Engineer: The target is a DUF3617 family protein from Alphaproteobacteria: MRAIACMFPLLFATACGGGEAEVNEAAPVATTIVAGQWELASEVTDFRSVDQGQPTIDTPVGTRSTGAACVGADTRPPTAFFAGEGYACEYGAYYVRNGRINVTLACTREGLSGSIPISAEGRITADGVEFTRTIRTVLVGDGDVEISANVTGRRTGDCAPEANDSEDNAAAPAG

The starting design is a 65-residue minibinder: DDFDDFFEDDEDLKQFLKNFVFLFEFYRGRGLRPSRRFRRRFRRFLRKYRDRIPRREYRYYMRDL

Modelled complex:
Amino acid sequence: MRAIACMFPLLFATACGGGEAEVNEAAPVATTIVAGQWELASEVTDFRSVDQGQPTIDTPVGTRSTGAACVGADTRPPTAFFAGEGYACEYGAYYVRNGRINVTLACTREGLSGSIPISAEGRITADGVEFTRTIRTVLVGDGDVEISANVTGRRTGDCAPEANDSEDNAAAPAG
Amino acid sequence: DDFDDFFEDDEDLKQFLKNFVFLFEFYRGRGLRPSRRFRRRFRRFLRKYRDRIPRREYRYYMRDL
């Protein structure tokens, strides 16, 4: 009964363990966000109106979304990695070291007048990243909110060249 | 609250501190107050690492929190 090792699906991928040669299941936890293609999933866990205005942003608790980002080597991820879609952001502060994520972004959103600081706080894990995204609004003429979401992400491989072959280079100015 | 990670050197600590400072200055530059939760977390951080933060900066932040 040798192949038992693979009997347990929970670890399909591997790990049987043993003595494996390289398998220490305990893969080392990365201390930075590794370059490559990432997929992210979020779920809103808290939504609070912080004033009496009616907010335009409508992401009730339980709202889920997905995203993807290509992280370049030796550079910060695209801001949407942390902020999600729909915001125009610049990094205000960026700390990703020692397996810890603590990032703050200065963002705006089309159609809303005012500022939206977004924070991402969490850790790098054996399988990727896990962080809480907190969106805070400071808007004119719209209700202010504070929204928290749990975000998980994993690296799925190398970044593909977006323009495959359009390097001809110029990528078709696809925009 | 999770400030228990060891910061290897003062540059590391300073880079982490920038996250608090960014939000602190963001609200202050608009004449607004940050939330009480933020202010409490920032005070806790400053007190825990008091001996590794220049005194002038420590007093500057604590005065307005």

How does it sit?

Analyst: Its first helix lies across the target's strands. Binder Asp12 pairs with target Arg97, binder Phe16 rests against target Tyr95, and binder Asn19 hydrogen-bonds to target Asn102 and Thr104. Further along, binder Phe26 covers target Pro117 and Val138. From the second helix, Arg41 pairs with target Glu121. All structures and outcomes here are computed, and none is measured.

Engineer: Which way would tyrosine in place of binder Phe16, with glycine in place of Pro34, move binding?

Analyst: Upward, by prediction, so this variant becomes the reference. Tyr16 keeps the old ring's packing against target Tyr95 and Asn102, leaves Arg100, and adds a hydrogen bond to Glu121, a natural partner for a hydroxyl. Binder loop position 34 has no lasting contact either way, though neighbouring Ser35 gains a hydrogen bond to target Glu146. Either change could be responsible.

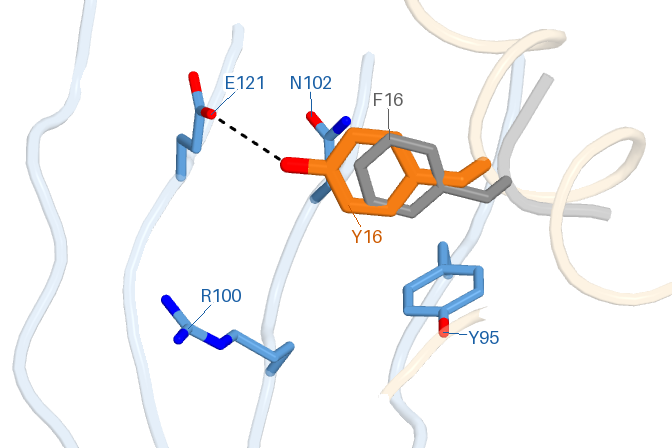
Tyrosine (orange) in place of binder Phe16 (gray), with target Tyr95, Arg100, Asn102 and Glu121 in blue. Dashes in these pictures mark polar contacts in a single prediction; only those that persist from model to model count as bonds in the text.

Engineer: Do serine in place of binder Asp2 and methionine in place of Asp12 improve, impair or maintain binding?

Analyst: They likely impair it severely, and no reliable pose is predicted. Binder Asp2 has no stable contact in the reference, but Asp12 hydrogen-bonds to target Tyr95 and forms a salt bridge with Arg97. Uncharged methionine cannot replace that pairing, which is the probable cost.

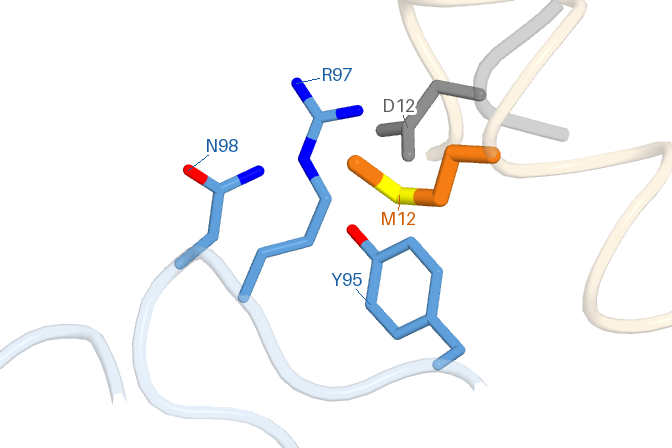
Methionine in place of binder Asp12, with target Tyr95, Arg97 and Asn98.

Engineer: Would tyrosine in place of Phe6 and glutamine in place of Arg30 hurt the binder's grip?

Analyst: Yes, predicted binding weakens. Phe6, in the binder's opening loop, lies against target Asn98 and Arg100, whereas tyrosine only grazes Asn98. On the first helix, Gln30 stays against target Val138 but lacks arginine's hydrogen bond to Ser115. Both losses may count.

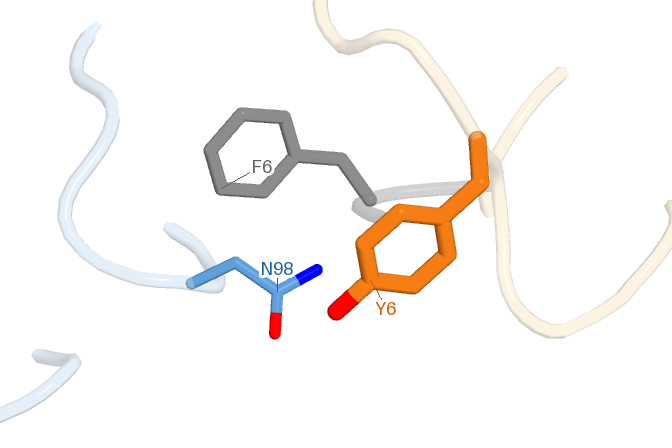
Tyrosine in place of binder Phe6 near target Asn98, with the old binder laid onto the new pose.

Engineer: Does binding survive phenylalanine in place of binder Tyr16 and glutamine in place of Asn19 intact?

Analyst: No, it is predicted to weaken greatly. Phenylalanine keeps the packing but drops the bond to target Glu121. Binder Asn19 hydrogen-bonds to the target backbone at Asn102, Val103 and Thr104, while glutamine merely touches that strand. Its extra carbon probably puts the amide out of position.

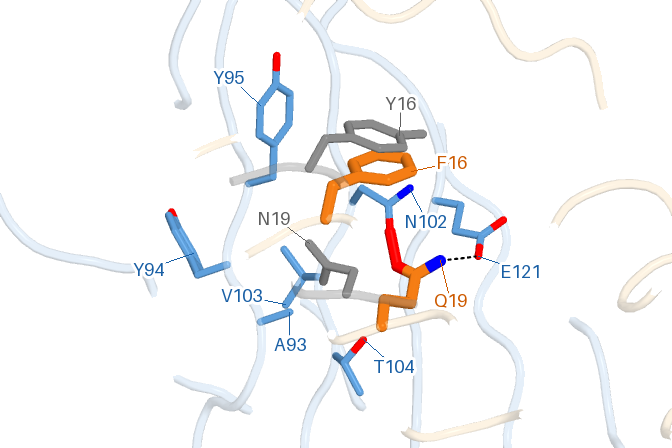
Glutamine in place of binder Asn19 and phenylalanine in place of Tyr16, with target Tyr95, Asn102, Thr104 and Glu121.

Engineer: Where does binding go with phenylalanine in place of binder Leu17 and histidine in place of Phe26?

Analyst: Steeply downward in the prediction, with no dependable placement. Binder Leu17 has no regular partner on the target, while Phe26 covers target Ser115, Pro117 and Val138. A smaller, more polar ring may suit that largely hydrophobic patch poorly, though the other change could also disturb the helix.

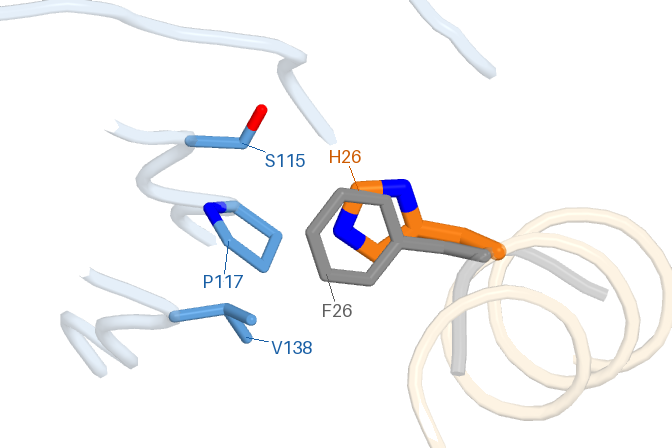
Histidine in place of binder Phe26, laid onto the reference pose, with target Ser115, Pro117 and Val138.

Engineer: What is your estimate for histidine in place of binder Phe26 alongside phenylalanine in place of Tyr16?

Analyst: Impaired binding is expected. Binder His26 touches only target Pro117, and binder Phe16 cannot bond to target Glu121. Binder Asn19 also loses its hydrogen bonds to target Val103 and Thr104, so the effects seem to spread along the helix.

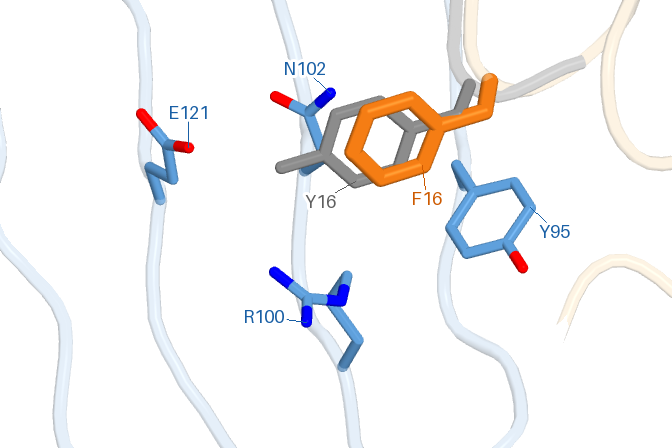
Phenylalanine in place of binder Tyr16, with target Tyr95, Arg100, Asn102 and Glu121.

Engineer: Would tyrosine in place of Leu17 and phenylalanine in place of Tyr27 loosen the binder's hold?

Analyst: Yes, modelled binding falls sharply and the pose becomes uncertain. Both are first-helix positions, and only Tyr27 steadily touches the target, at Val138. Phenylalanine should manage that too, so the contacts don't explain the drop.

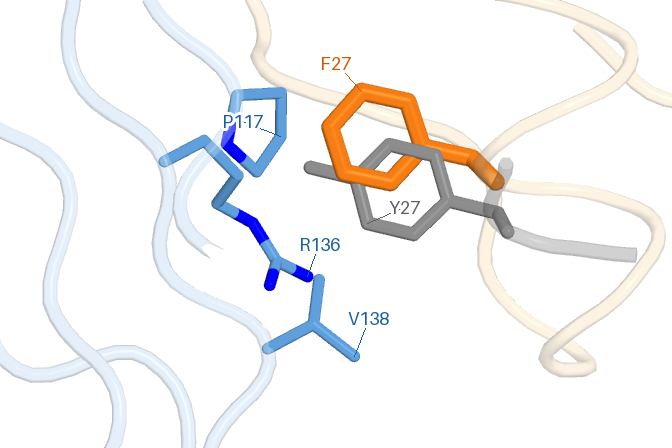
Phenylalanine in place of binder Tyr27, with target Pro117, Arg136 and Val138.

Engineer: Does binding withstand asparagine in place of binder Tyr16 and histidine in place of Arg41?

Analyst: No, it is computed to be far weaker, without a trustworthy pose. Both original residues engage target Glu121. Asparagine is shorter than tyrosine, and histidine is shorter than arginine and mostly neutral, so that carboxylate plausibly loses its partners.

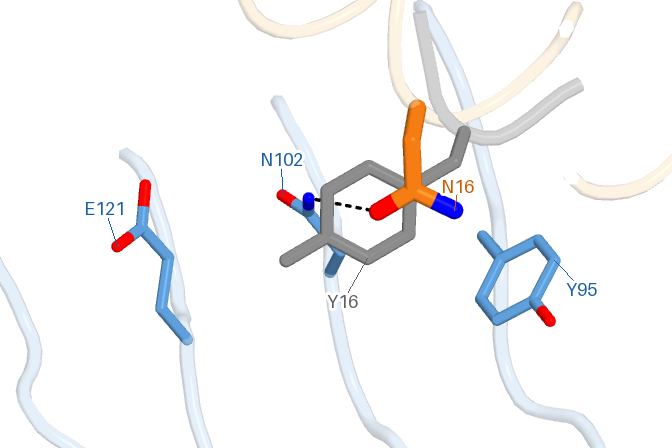
Asparagine in place of binder Tyr16, with target Tyr95, Asn102 and Glu121.

Engineer: In what direction, if any, would asparagine in place of binder Phe26 and threonine in place of Pro54 move binding?

Analyst: Far downward, as modelled. Binder loop position 54 has no lasting target contact either way. Asn26 hydrogen-bonds to target Ser115 and touches Pro117 but gives up Val138, while binder Asn19 loses bonds to the target backbone. A new polar contact apparently cannot make up for the ring.

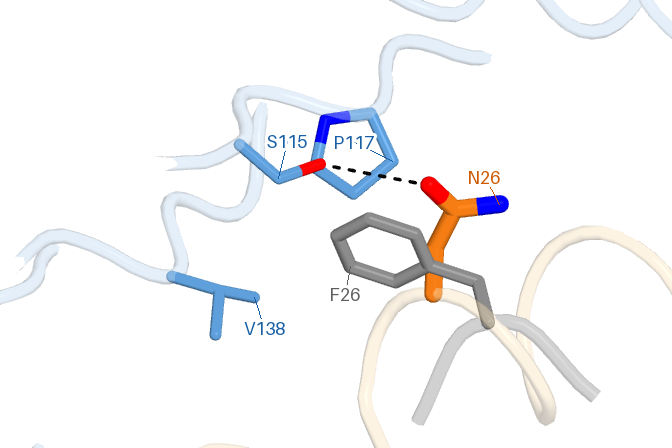
Asparagine in place of binder Phe26, with target Ser115, Pro117 and Val138.

Engineer: Is binding improved, impaired or maintained with histidine in place of binder Asp12 and alanine in place of Tyr16?

Analyst: Heavily impaired, by prediction, and no convincing complex emerges. The changes remove the charge facing target Arg97 and the ring beside target Tyr95 and Asn102, probably leaving that end of the helix poorly anchored.

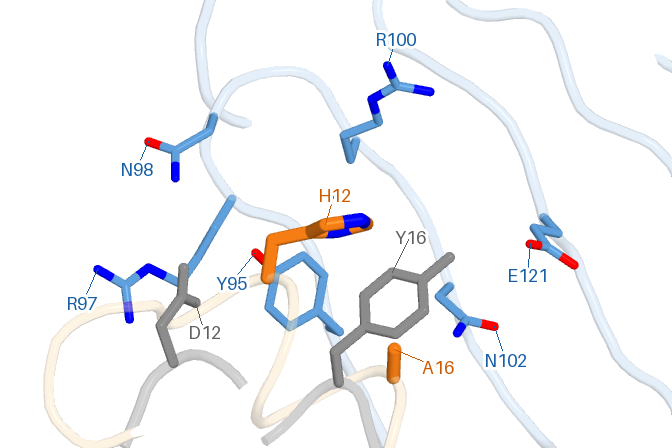
Histidine in place of binder Asp12 and alanine in place of Tyr16, laid onto the reference pose, with target Tyr95, Arg97, Asn102 and Glu121.

Engineer: Would proline in place of Asn19 and arginine in place of Asp51 hurt the binder's grip?

Analyst: No, predicted binding improves greatly, and this variant becomes the reference. Pro19 gives up asparagine's side-chain hydrogen bonds but still sits against target Ala93 and Asn102, and its backbone bonds to target Thr104. Proline often strains a helix, yet its compact ring may fit here. Binder Glu8 gains a salt bridge to target Arg97, and binder Tyr16 a backbone hydrogen bond to target Asn102. Arg51, on the second helix, makes no consistent contact but could help indirectly.

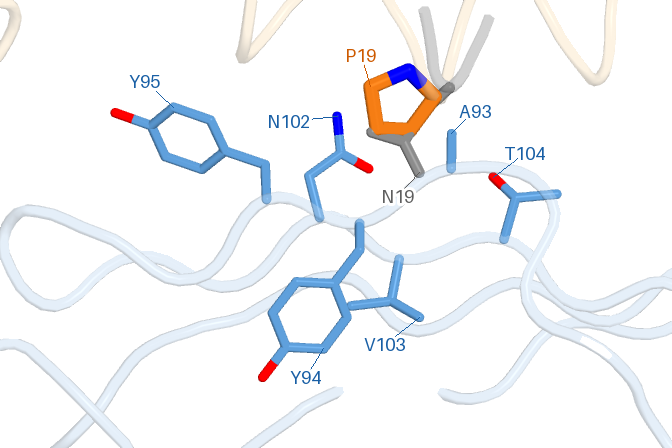
Proline in place of binder Asn19, with target Ala93, Asn102 and Thr104.

Engineer: Does binding stay intact with serine in place of binder Pro19 and tyrosine in place of Gly34?

Analyst: No, a large loss is predicted. Serine bonds to the backbone of target Asn102 but lets go of Ala93 and Thr104. Binder Gly34 skims target Arg136 and Glu146, where tyrosine finds no lasting contact. Binder Ser35 also leaves target Arg136, suggesting that the loop shifts.

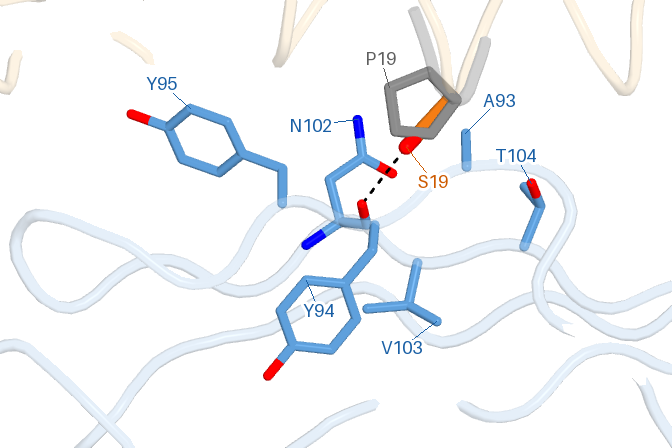
Serine in place of binder Pro19, with target Ala93, Asn102 and Thr104.

Engineer: Which way does binding move with alanine in place of binder Asp2 and methionine in place of Tyr16?

Analyst: Downward, in the prediction. Asp2 only brushes the target. Methionine still meets target Tyr95 but loses both the packing and the hydrogen bond at Asn102, and binder Glu8 parts from target Arg97. A flexible chain may seat the helix less well than a ring.

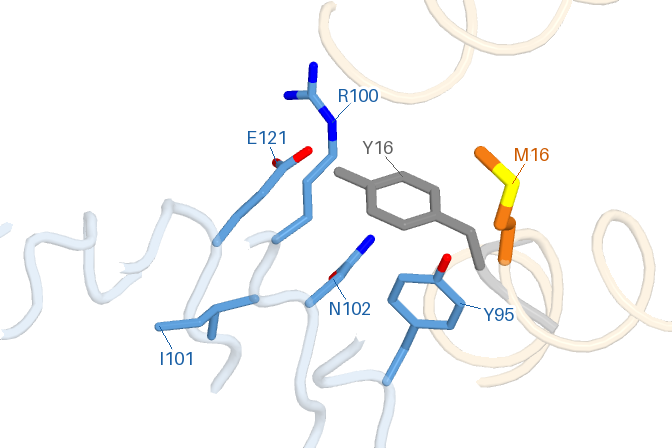
Methionine in place of binder Tyr16, with target Tyr95, Asn102 and Glu121.

Engineer: Estimate the effect of tryptophan in place of binder Phe22 and phenylalanine in place of Tyr27.

Analyst: Binding is expected to hold about steady, so the reference stays. On the first helix, tryptophan keeps target Gly92 and Thr104 and also reaches Ala93, Ala106 and Pro117. Binder Phe27 retains tyrosine's packing but loses its hydrogen bond to the backbone of target Arg136. The effects may cancel, or both may be small.

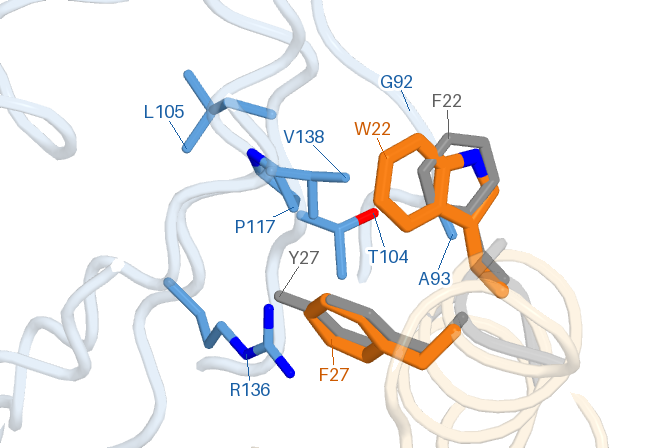
Tryptophan in place of binder Phe22 and phenylalanine in place of Tyr27, with target Gly92, Thr104, Pro117 and Arg136.

Engineer: Would asparagine in place of Asp2 and lysine in place of Leu23 weaken the binder's hold?

Analyst: Yes, by a wide predicted margin. Binder position 2 loses only glancing contacts. On the first helix, lysine keeps leucine's contact with target Thr104 and adds a hydrogen bond to Ser119. The contacts don't account for the loss, though partly burying a charge could.

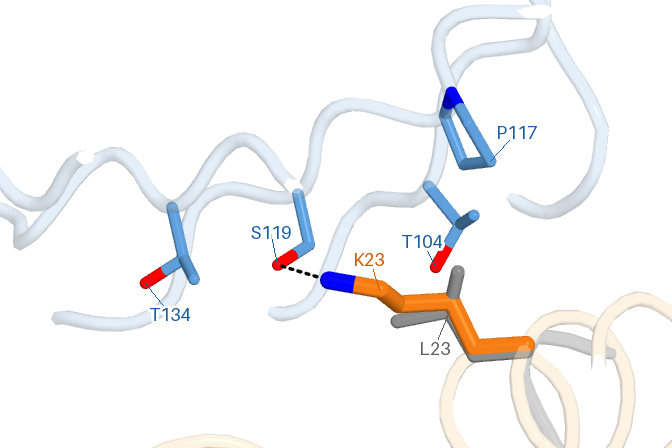
Lysine in place of binder Leu23, with target Thr104, Pro117 and Ser119.

Engineer: Does binding survive lysine in place of binder Gly34 and lysine in place of Arg37 intact?

Analyst: No, computed binding is much weaker, with no reliable pose. Arg37, on the second helix, forms a salt bridge with target Glu121 and hydrogen-bonds to Thr132. Lysine keeps the charge but may not span both partners. Losing glycine's flexibility in the loop could matter too.

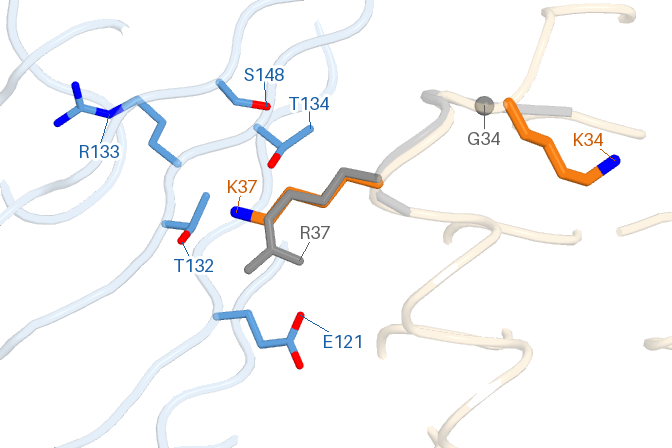
Lysines in place of binder Arg37 and Gly34, laid onto the reference pose, with target Glu121, Thr132 and Thr134.

Engineer: Which design is best overall?

Analyst: The one carrying Tyr16, Pro19, Gly34 and Arg51. It is predicted to bind far better than the start, with a confidently modelled interface: DDFDDFFEDDEDLKQYLKPFVFLFEFYRGRGLRGSRRFRRRFRRFLRKYRRRIPRREYRYYMRDL

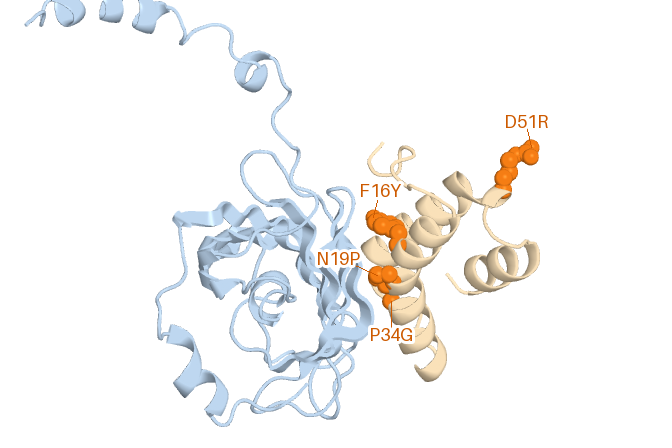
The final complex, with the target pale blue, the binder pale orange and side chains that differ from the start as orange spheres.

Engineer: What does this target want from a binder?

Analyst: The predictions favor a helix laying rings and nonpolar side chains across the strands, flanked by matched charges. Acidic binder residues at 8 and 12 meet target Arg97, while arginines at 37 and 41 meet target Glu121. Between them, the binder does best with tyrosine at 16 against target Tyr95 and Asn102, proline at 19 against target Ala93, leucine at 23 against target Thr104, and phenylalanine at 26 over target Pro117 and Val138. Binder positions 22 and 27 tolerate a joint swap to other aromatics, and the favored loop has glycine at 34.

The predictions argue against polar replacements at binder positions 23 and 26, removing the ring at 16, bulk at 34, and disturbing the salt bridges. Since the changes come in pairs, each preference is an inference. An added hydrogen bond is no guarantee either, as variants gaining one at 19, 23 or 26 still fare much worse in predicted binding.